# Mutations in a nanobody against tubulin-specific chaperone A

The target is tubulin-specific chaperone A from Neoptera: MSDPRLRQLTIKTGVVKRLSKEKVVYEKEVVTQQNRIDKLKASGSDDHVLRKQEEVLQESMMMIPDCQRRLAKAHEELSEMIKNEEELKETEQYQAAVAALEDAKVNLPQKITA

The starting nanobody, numbered sequentially along its chain: QVQLVESGGALVQPGGSLRLSCAASGFTSRNAVMRWYRQAPGKEREWVAGINGANIITSYEDSVEGRFTISRDDARNTVYLQMNSLKPEDTAVYYCAAVFLDSSGRLKEYWGQGTQVTVSS

Predicted structure:
């Protein structure tokens, strides 16, 4: 009989990995959209066209902090489970969770010290 | 409050190298689309390179790709442009620009003062 905690580790690991991937997708979309705007400016495109593209850019940029907030919560939940379930540390699921937590660190919110 | 300060512009010979710096304050450069632009006398300002996000998504204008490298030092909140194999046509004032969302979710764009790069024999 499988341990229900192993299934929960797999589910929570999947959430962390998916949110990390979503954030990367939006980061790439922002670059692509900004490059499109730059090309349109260089070709002398109409102001109306440029403003609509800037709205698309703004929408893509807004998804990044949203992904960061959801990832921070999922990361915290998985981290707490890792602390509470040290007896599972030799399992593939536990080790995958630890790796996912480490890989996702780059995508966590950064504190501002301005 | 928000400030971008470029430095590193100089006179160099063709084939030379130069590194520009853009020190940011009032926001976190890791959370912004950071860009380098340039403007030659009598010409429109043109995009050169960009860097975005924690996953370091970079992009380059075709004529500089392979010669210029954009990078970011998160600890110093500073963006760099390493320029190699410089040509006379790279002569311009180079500007650092940032695009980010403010606390109300509005798109904001800020520019530095520029730094002069001159490539001549």
């Amino acid at each position: 009989m499988s341990d229900p905690r192993l299934r929960q580790l797999t589910i929570k690991t999947g959430v962390v990995k998916r949110l990390s991937k979503e954030k990367v997708v939006y980061e790439k979309e922002v670059v692509t959209q900004q490059n499109r705007i730059d090309k349109l400016k260089a070709s002398g495109s109409d102001d109306h066209v440029l403003r609509k593209q800037e709205e698309v850019l703004q929408e893509s940029m807004m998804m990044i902090p949203d992904c960061q907030r959801r990832l921070a919560k999922a990361h915290e939940e998985l981290s707490e489970m890792i602390k509470n379930e040290e007896e599972l540390k030799e399992t593939e699921q536990y080790q995958a969770a630890v790796a996912a937590l480490e890989d996702a660190k780059v995508n966590l919110p950064q504190k501002i010290t301005a | 409050q928000v400030q971008l300060v470029e430095s590193g512009g100089a006179l160099v010979q063709p084939g030379g190298s130069l590194r520009l710096s853009c020190a940011a304050s009032g926001f976190t450069s890791r959370n912004a689309v950071m860009r380098w632009y340039r403007q030659a006398p009598g010409k429109e300002r043109e995009w050169v390179a960009g860097i975005n996000g924690a996953n370091i998504i970079t992009s380059y204008e075709d004529s500089v790709e392979g010669r210029f490298t954009i990078s970011r030092d998160d600890a110093r909140n500073t963006v760099y442009l390493q320029m190699n194999s410089l040509k006379p046509e790279d002569t311009a004032v180079y500007y650092c620009a940032a695009v980010f969302l403010d606390s109300s979710g509005r798109l904001k764009e800020y520019w530095g003062q520029g730094t002069q790069v001159t490539v001549s024999s």

All structures and binding outcomes here are computed predictions, and none comes from an assay.

## N52R and N55P

The predicted verdict on the binder mutations N52R and N55P is strongly beneficial. R52 replaces a hydrogen bond to the backbone of target E27 with a salt bridge to its side chain, and still lies against target V31. P55 gives up hydrogen bonds to target E27 and N107 and rests on target V24 and V106. Neither mutation can be credited alone. This mutant becomes the parent, the design on which further mutations are made.

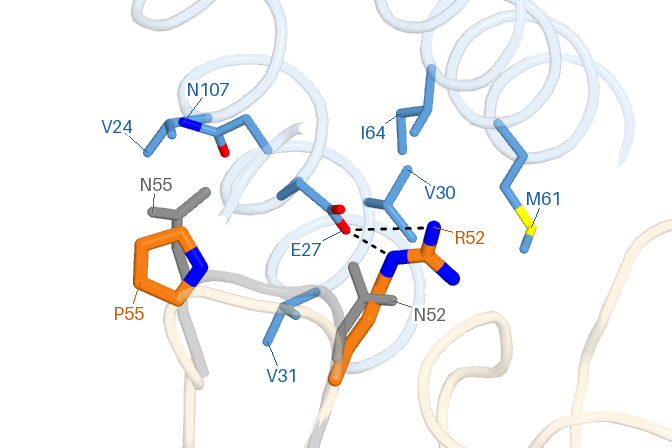
N52R and N55P near target V24, E27, V31 and N107, with old side chains gray, new ones orange and target residues blue. Throughout, dashed lines are the polar contacts of just the one model drawn; some don't hold up in repeat predictions, and the text doesn't count them.

## R52Y

On this prediction, R52Y would make binding stronger. This CDR2 position loses its salt bridge, but the tyrosine packs against target E27, V30, V31, M61 and I64. A broad ring probably suits this largely nonpolar helical surface better than a charge does. Y52 is carried forward.

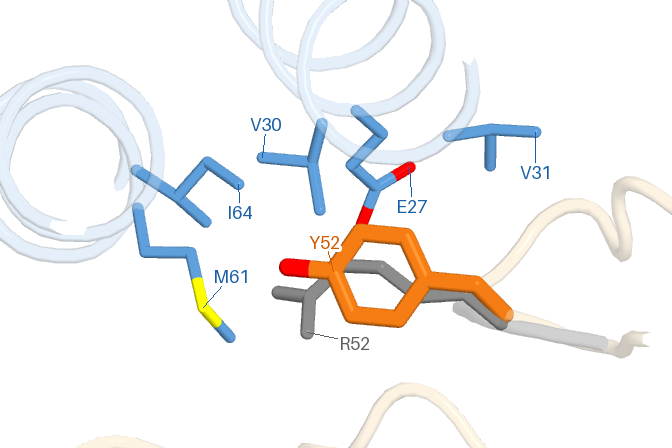
R52Y among target E27, V30, V31, M61 and I64.

## E109K

E109K is predicted to weaken binding. In CDR3, E109 forms a salt bridge with target K41, whereas lysine puts two positive charges close together. Trading attraction for repulsion is the likely cost, and the parent keeps E109.

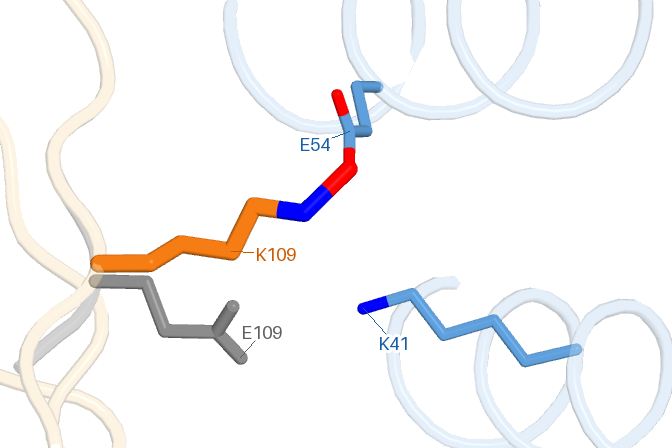
E109K near target K41 and E54.

## R35L and L101V

Predicted binding strength for the R35L and L101V mutant seems lower than for the parent. In CDR1, R35 lies against target Q34 and pairs with target D38, while L101 in CDR3 covers target Q58, M61 and M62. The mutant docks differently, with L35 on target P65 and V101 on target V30 and Q34. Either lost anchor could explain the shift, and neither mutation is kept.

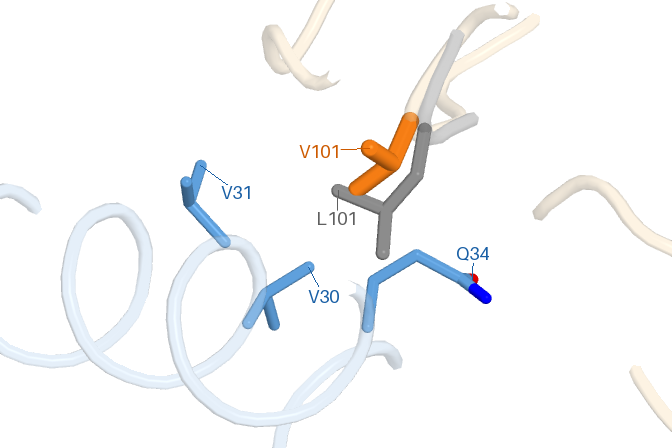
L101V near target V30, V31 and Q34, with the old binder laid onto the new pose.

## T28V and V99L

Engineered into the parent, T28V and V99L are expected to loosen binding greatly. In CDR1, V28 reaches target I112, where threonine has no steady partner. In CDR3, V99 only grazes target Q34, L57 and M61, and leucine settles against L57. Binder L101 loses its contact with target Q58, but these small changes do not explain so large a drop. The parent stands.

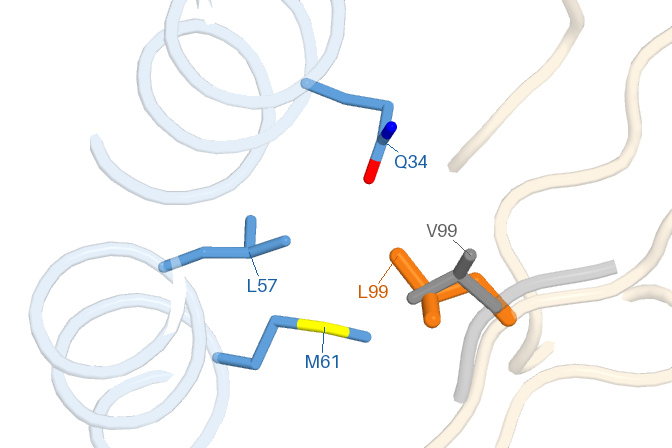
V99L near target Q34, L57 and M61.

## V33I, L101M and E109W

For V33I, L101M and E109W together, the computed verdict is strongly detrimental. In the parent, V33 in CDR1 touches target Q34, L101 covers target Q58, M61 and M62, and E109 pairs with target K41. Tryptophan cannot form that salt bridge, but the mutant cannot be placed reliably, so its contacts are unknown. All three mutations are dropped.

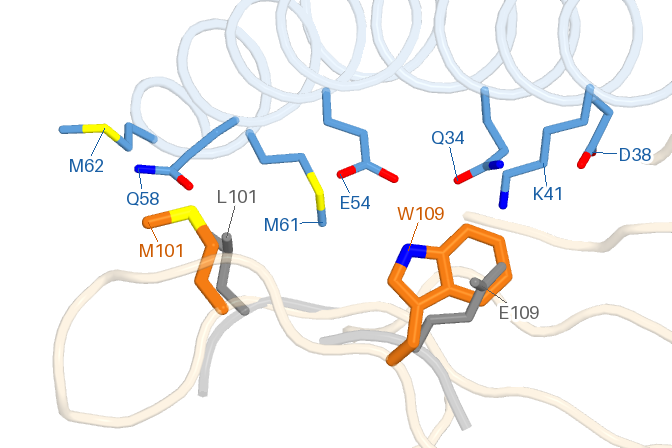
L101M and E109W with target K41, Q58, M61 and M62.

## V33F and S59V

As modelled, V33F with S59V would make binding weaker. F33 keeps the contact with target Q34 and adds target V31. In CDR2, V59 also presses on target V31, which serine only brushes, while binder I57 loses its hold there. Crowding around that valine may be responsible. The parent is unchanged.

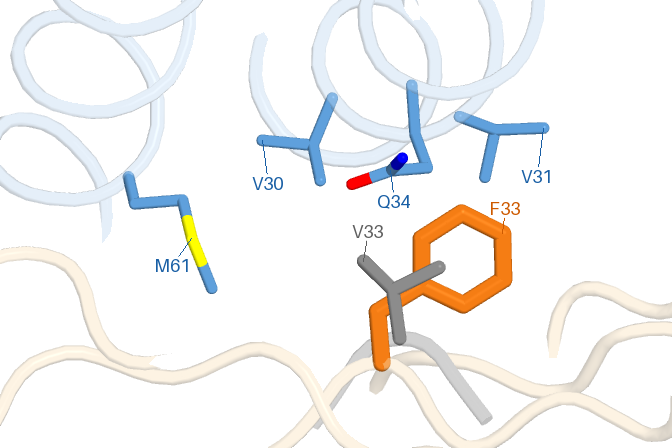
V33F near target V30, V31, Q34 and M61.

## P55Q and E109W

P55Q with E109W greatly weakens predicted binding. The pair removes the proline resting on target V106 and the glutamate paired with target K41, and no trustworthy placement emerges. Both mutants containing E109W fare badly, which casts suspicion on it without isolating it. The parent is retained.

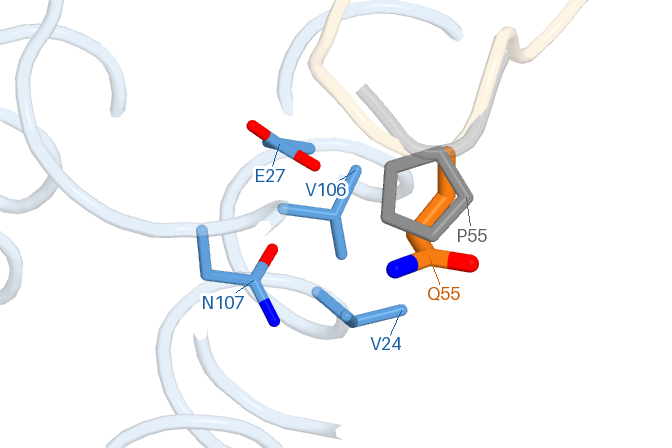
P55Q with target V24, E27, V106 and N107.

## S59R and L107I

Computed binding strength with S59R and L107I appears lower than the parent's. R59 leans on target V31. In CDR3, I107 keeps the backbone hydrogen bond to target Q58 and the packing against target L57 and Q58, but trades target E54 for M61. Binder Y52 loses its own contact with that methionine, which may contribute. Neither mutation is adopted.

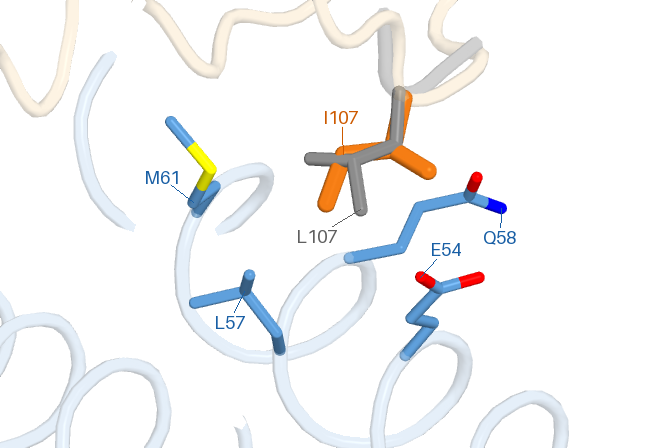
L107I near target E54, L57, Q58 and M61.

## Y52M

Introduced into the parent, Y52M is predicted to loosen binding. Methionine still touches target E27, V30 and V31, but misses target M61 and I64. A flexible chain apparently spans this patch less well than a ring, so hydrophobicity alone seems insufficient. Y52 stays.

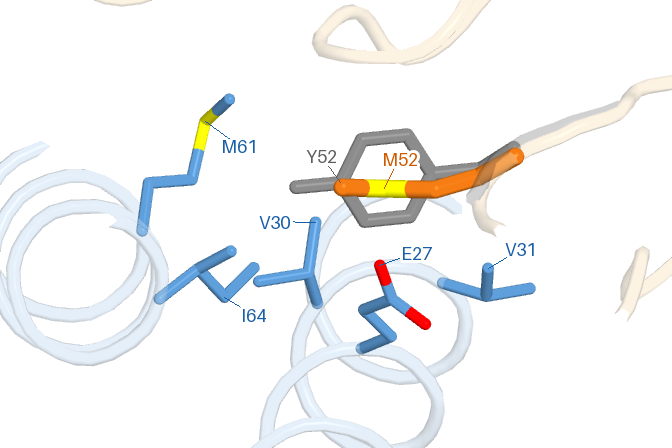
Y52M among target E27, V30, V31, M61 and I64.

## Y52L and G105H

The prediction for Y52L with G105H is strongly detrimental. Like methionine, L52 falls short of target M61 and I64. In CDR3, where glycine makes only glancing contact, H105 lies against target M62 and forms a backbone hydrogen bond to target Q58. That glutamine loses its packing with binder L101 and its hydrogen bond with binder L107. Both mutations may contribute, and both are discarded.

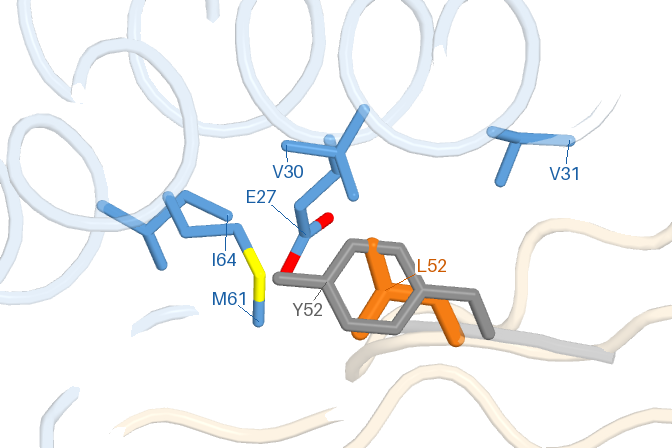
Y52L among target E27, V30, V31, M61 and I64.

## R35Q

On this prediction, R35Q would make binding much weaker. The salt bridge to target D38 and the packing against target Q34 disappear, and the binder shifts to put Q35 on target P65. Both neutral replacements, leucine and glutamine, come with a changed pose, suggesting that the charge pair holds the binder in register. The parent keeps R35.

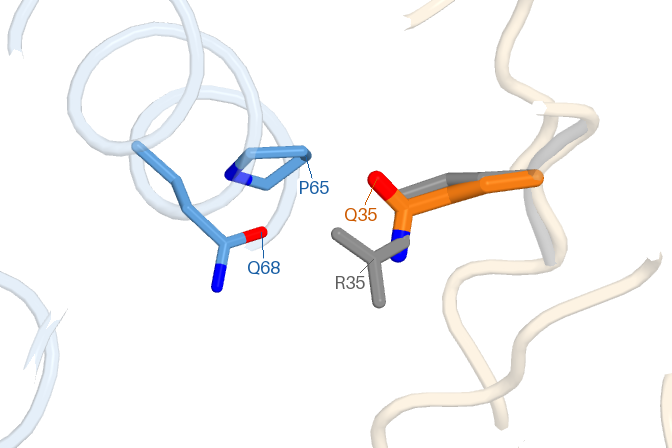
R35Q near target P65 and Q68, with the old binder laid onto the new pose.

## A54S, P55N and V99T

Together, A54S, P55N and V99T improve predicted binding. Where A54 offers only a backbone hydrogen bond to target K23, S54 bonds to target K23, E27 and the backbone of V106. N55, the starting residue, regains hydrogen bonds to target E27 and N107. T99, similar to valine in shape, adds a hydroxyl and a bond to target Q34.

Elsewhere, binder W47 and S59 engage target N35, while binder Y52 loses target I64. The richer polar network plausibly explains the gain, though no single mutation can claim it. This mutant becomes the parent.

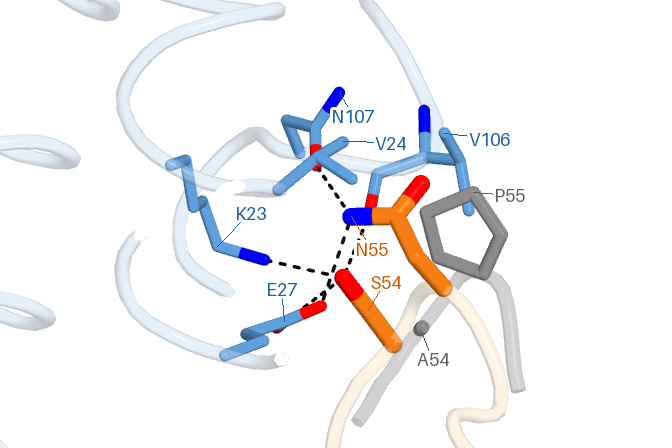
P55N and A54S near target K23, V24, E27, V106 and N107.

## S54N

Predicted binding strength for S54N seems level with the parent. Asparagine loses the side-chain hydrogen bond to target E27 but keeps the backbone one, along with the bonds to target K23 and V106. Either small polar residue appears to serve, and S54 remains.

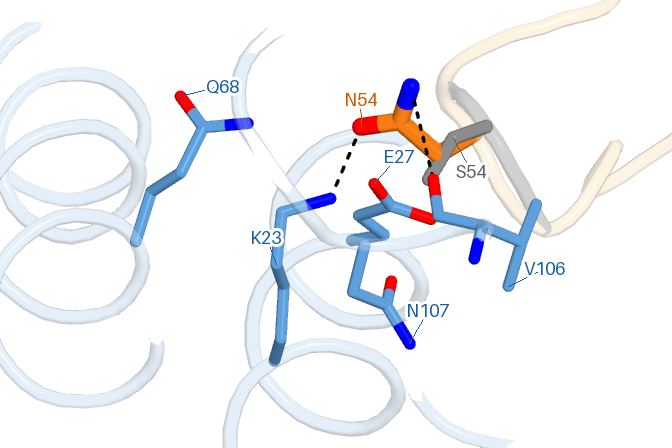
S54N near target K23, E27 and V106.

## Y52F, I56G and D102S

Built into the parent, Y52F, I56G and D102S are expected to preserve binding. F52 keeps the tyrosine's contacts and adds target I64, suggesting that the ring matters more than the hydroxyl. Binder positions 56 and 102 have no lasting target contact before or after. The parent is not replaced.

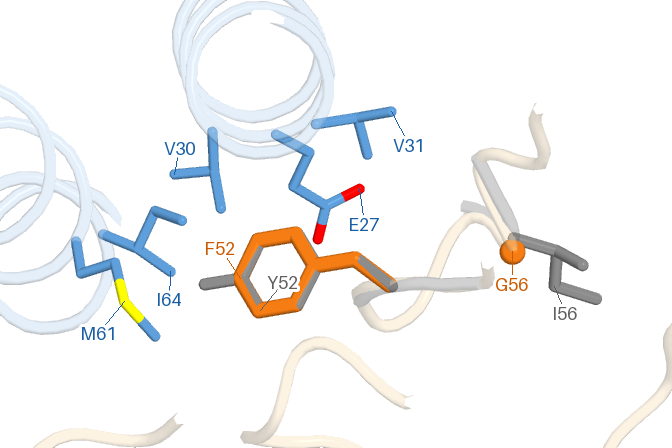
Y52F and I56G with target E27, V30, V31, M61 and I64.

## F100H

The computed verdict on F100H is inconsequential. Either ring at this CDR3 position only skims target M61, so there is probably little to gain or lose. F100 stays.

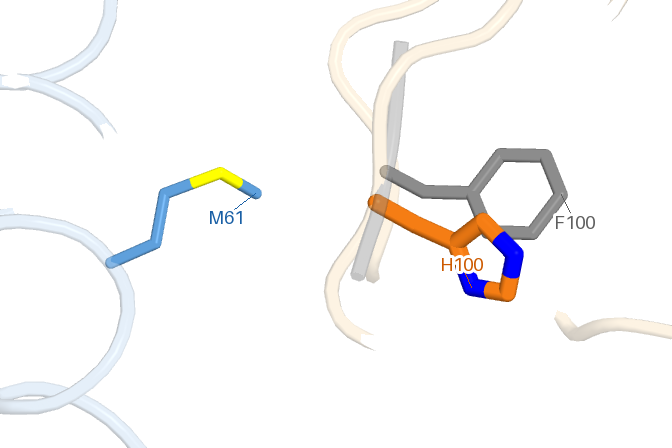
F100H near target M61.

## I57W and S59L

As modelled, I57W with S59L would leave binding about the same. In CDR2, W57 keeps contact with target E27, K28 and V31, reaches target V24 and hydrogen bonds to target E27. L59 exchanges a hydrogen bond to target N35 for packing against target V31 and N35, and binder N55 loses target V24. Gains and losses may cancel, and the parent stands.

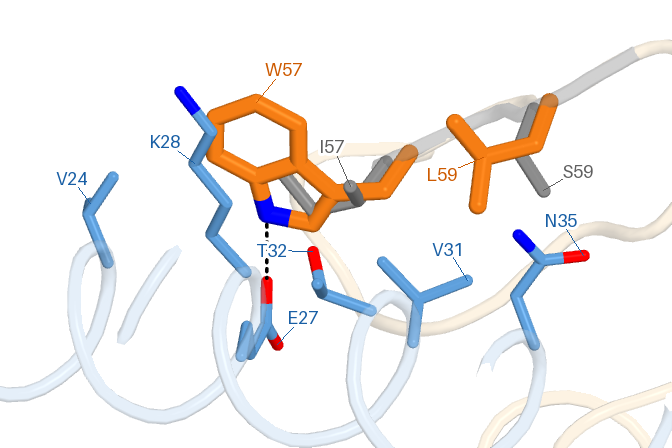
I57W and S59L near target V24, E27, K28, V31 and N35.

## V33K and Y52L

V33K with Y52L is predicted to weaken binding sharply. The pair puts a charge where valine meets target Q34 and removes the ring that reaches target M61. Either could be costly, but the mutant's placement is too uncertain for contacts to settle the matter. Neither is kept.

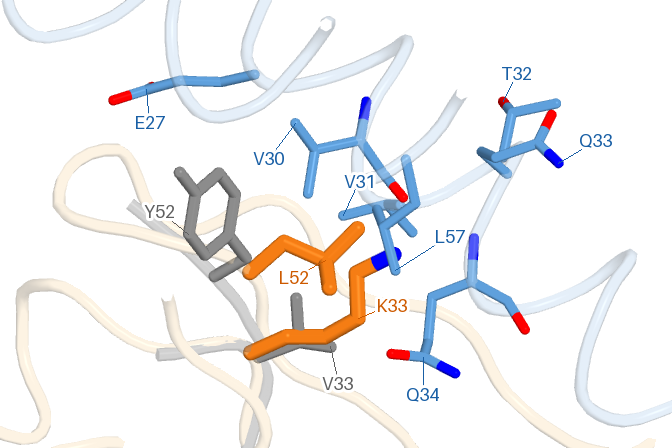
Y52L and V33K near target E27, V30, V31 and Q34, with the mutant laid onto the parent's pose.

## What the target wants from a binder

The best design carries N52Y, A54S and V99T relative to the start, and is predicted to bind far better, with a confidently modelled interface.

Its sequence: QVQLVESGGALVQPGGSLRLSCAASGFTSRNAVMRWYRQAPGKEREWVAGIYGSNIITSYEDSVEGRFTISRDDARNTVYLQMNSLKPEDTAVYYCAATFLDSSGRLKEYWGQGTQVTVSS

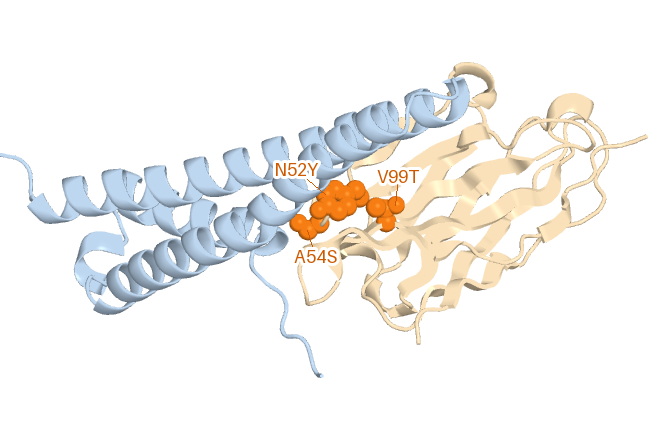
The final complex, with the target pale blue, the binder pale orange and side chains that differ from the start as orange spheres.

The predictions favor two charge pairs, binder R35 with target D38 and binder E109 with target K41. They also favor an aromatic ring at binder position 52, spanning target V30, V31 and M61. Binder L101 and L107 cover the helix around target Q58, although their replacements appear only alongside other mutations.

Small polar side chains are favored as a group at binder positions 54, 55 and 99, where they hydrogen bond to target K23, E27, Q34 and N107. Binder positions 56, 100 and 102 appear more tolerant.

The predictions argue against neutralizing binder R35, reversing the charge of binder E109 or giving up the ring at binder position 52. More tentatively, they disfavor larger side chains at binder positions 33, 99 and 105.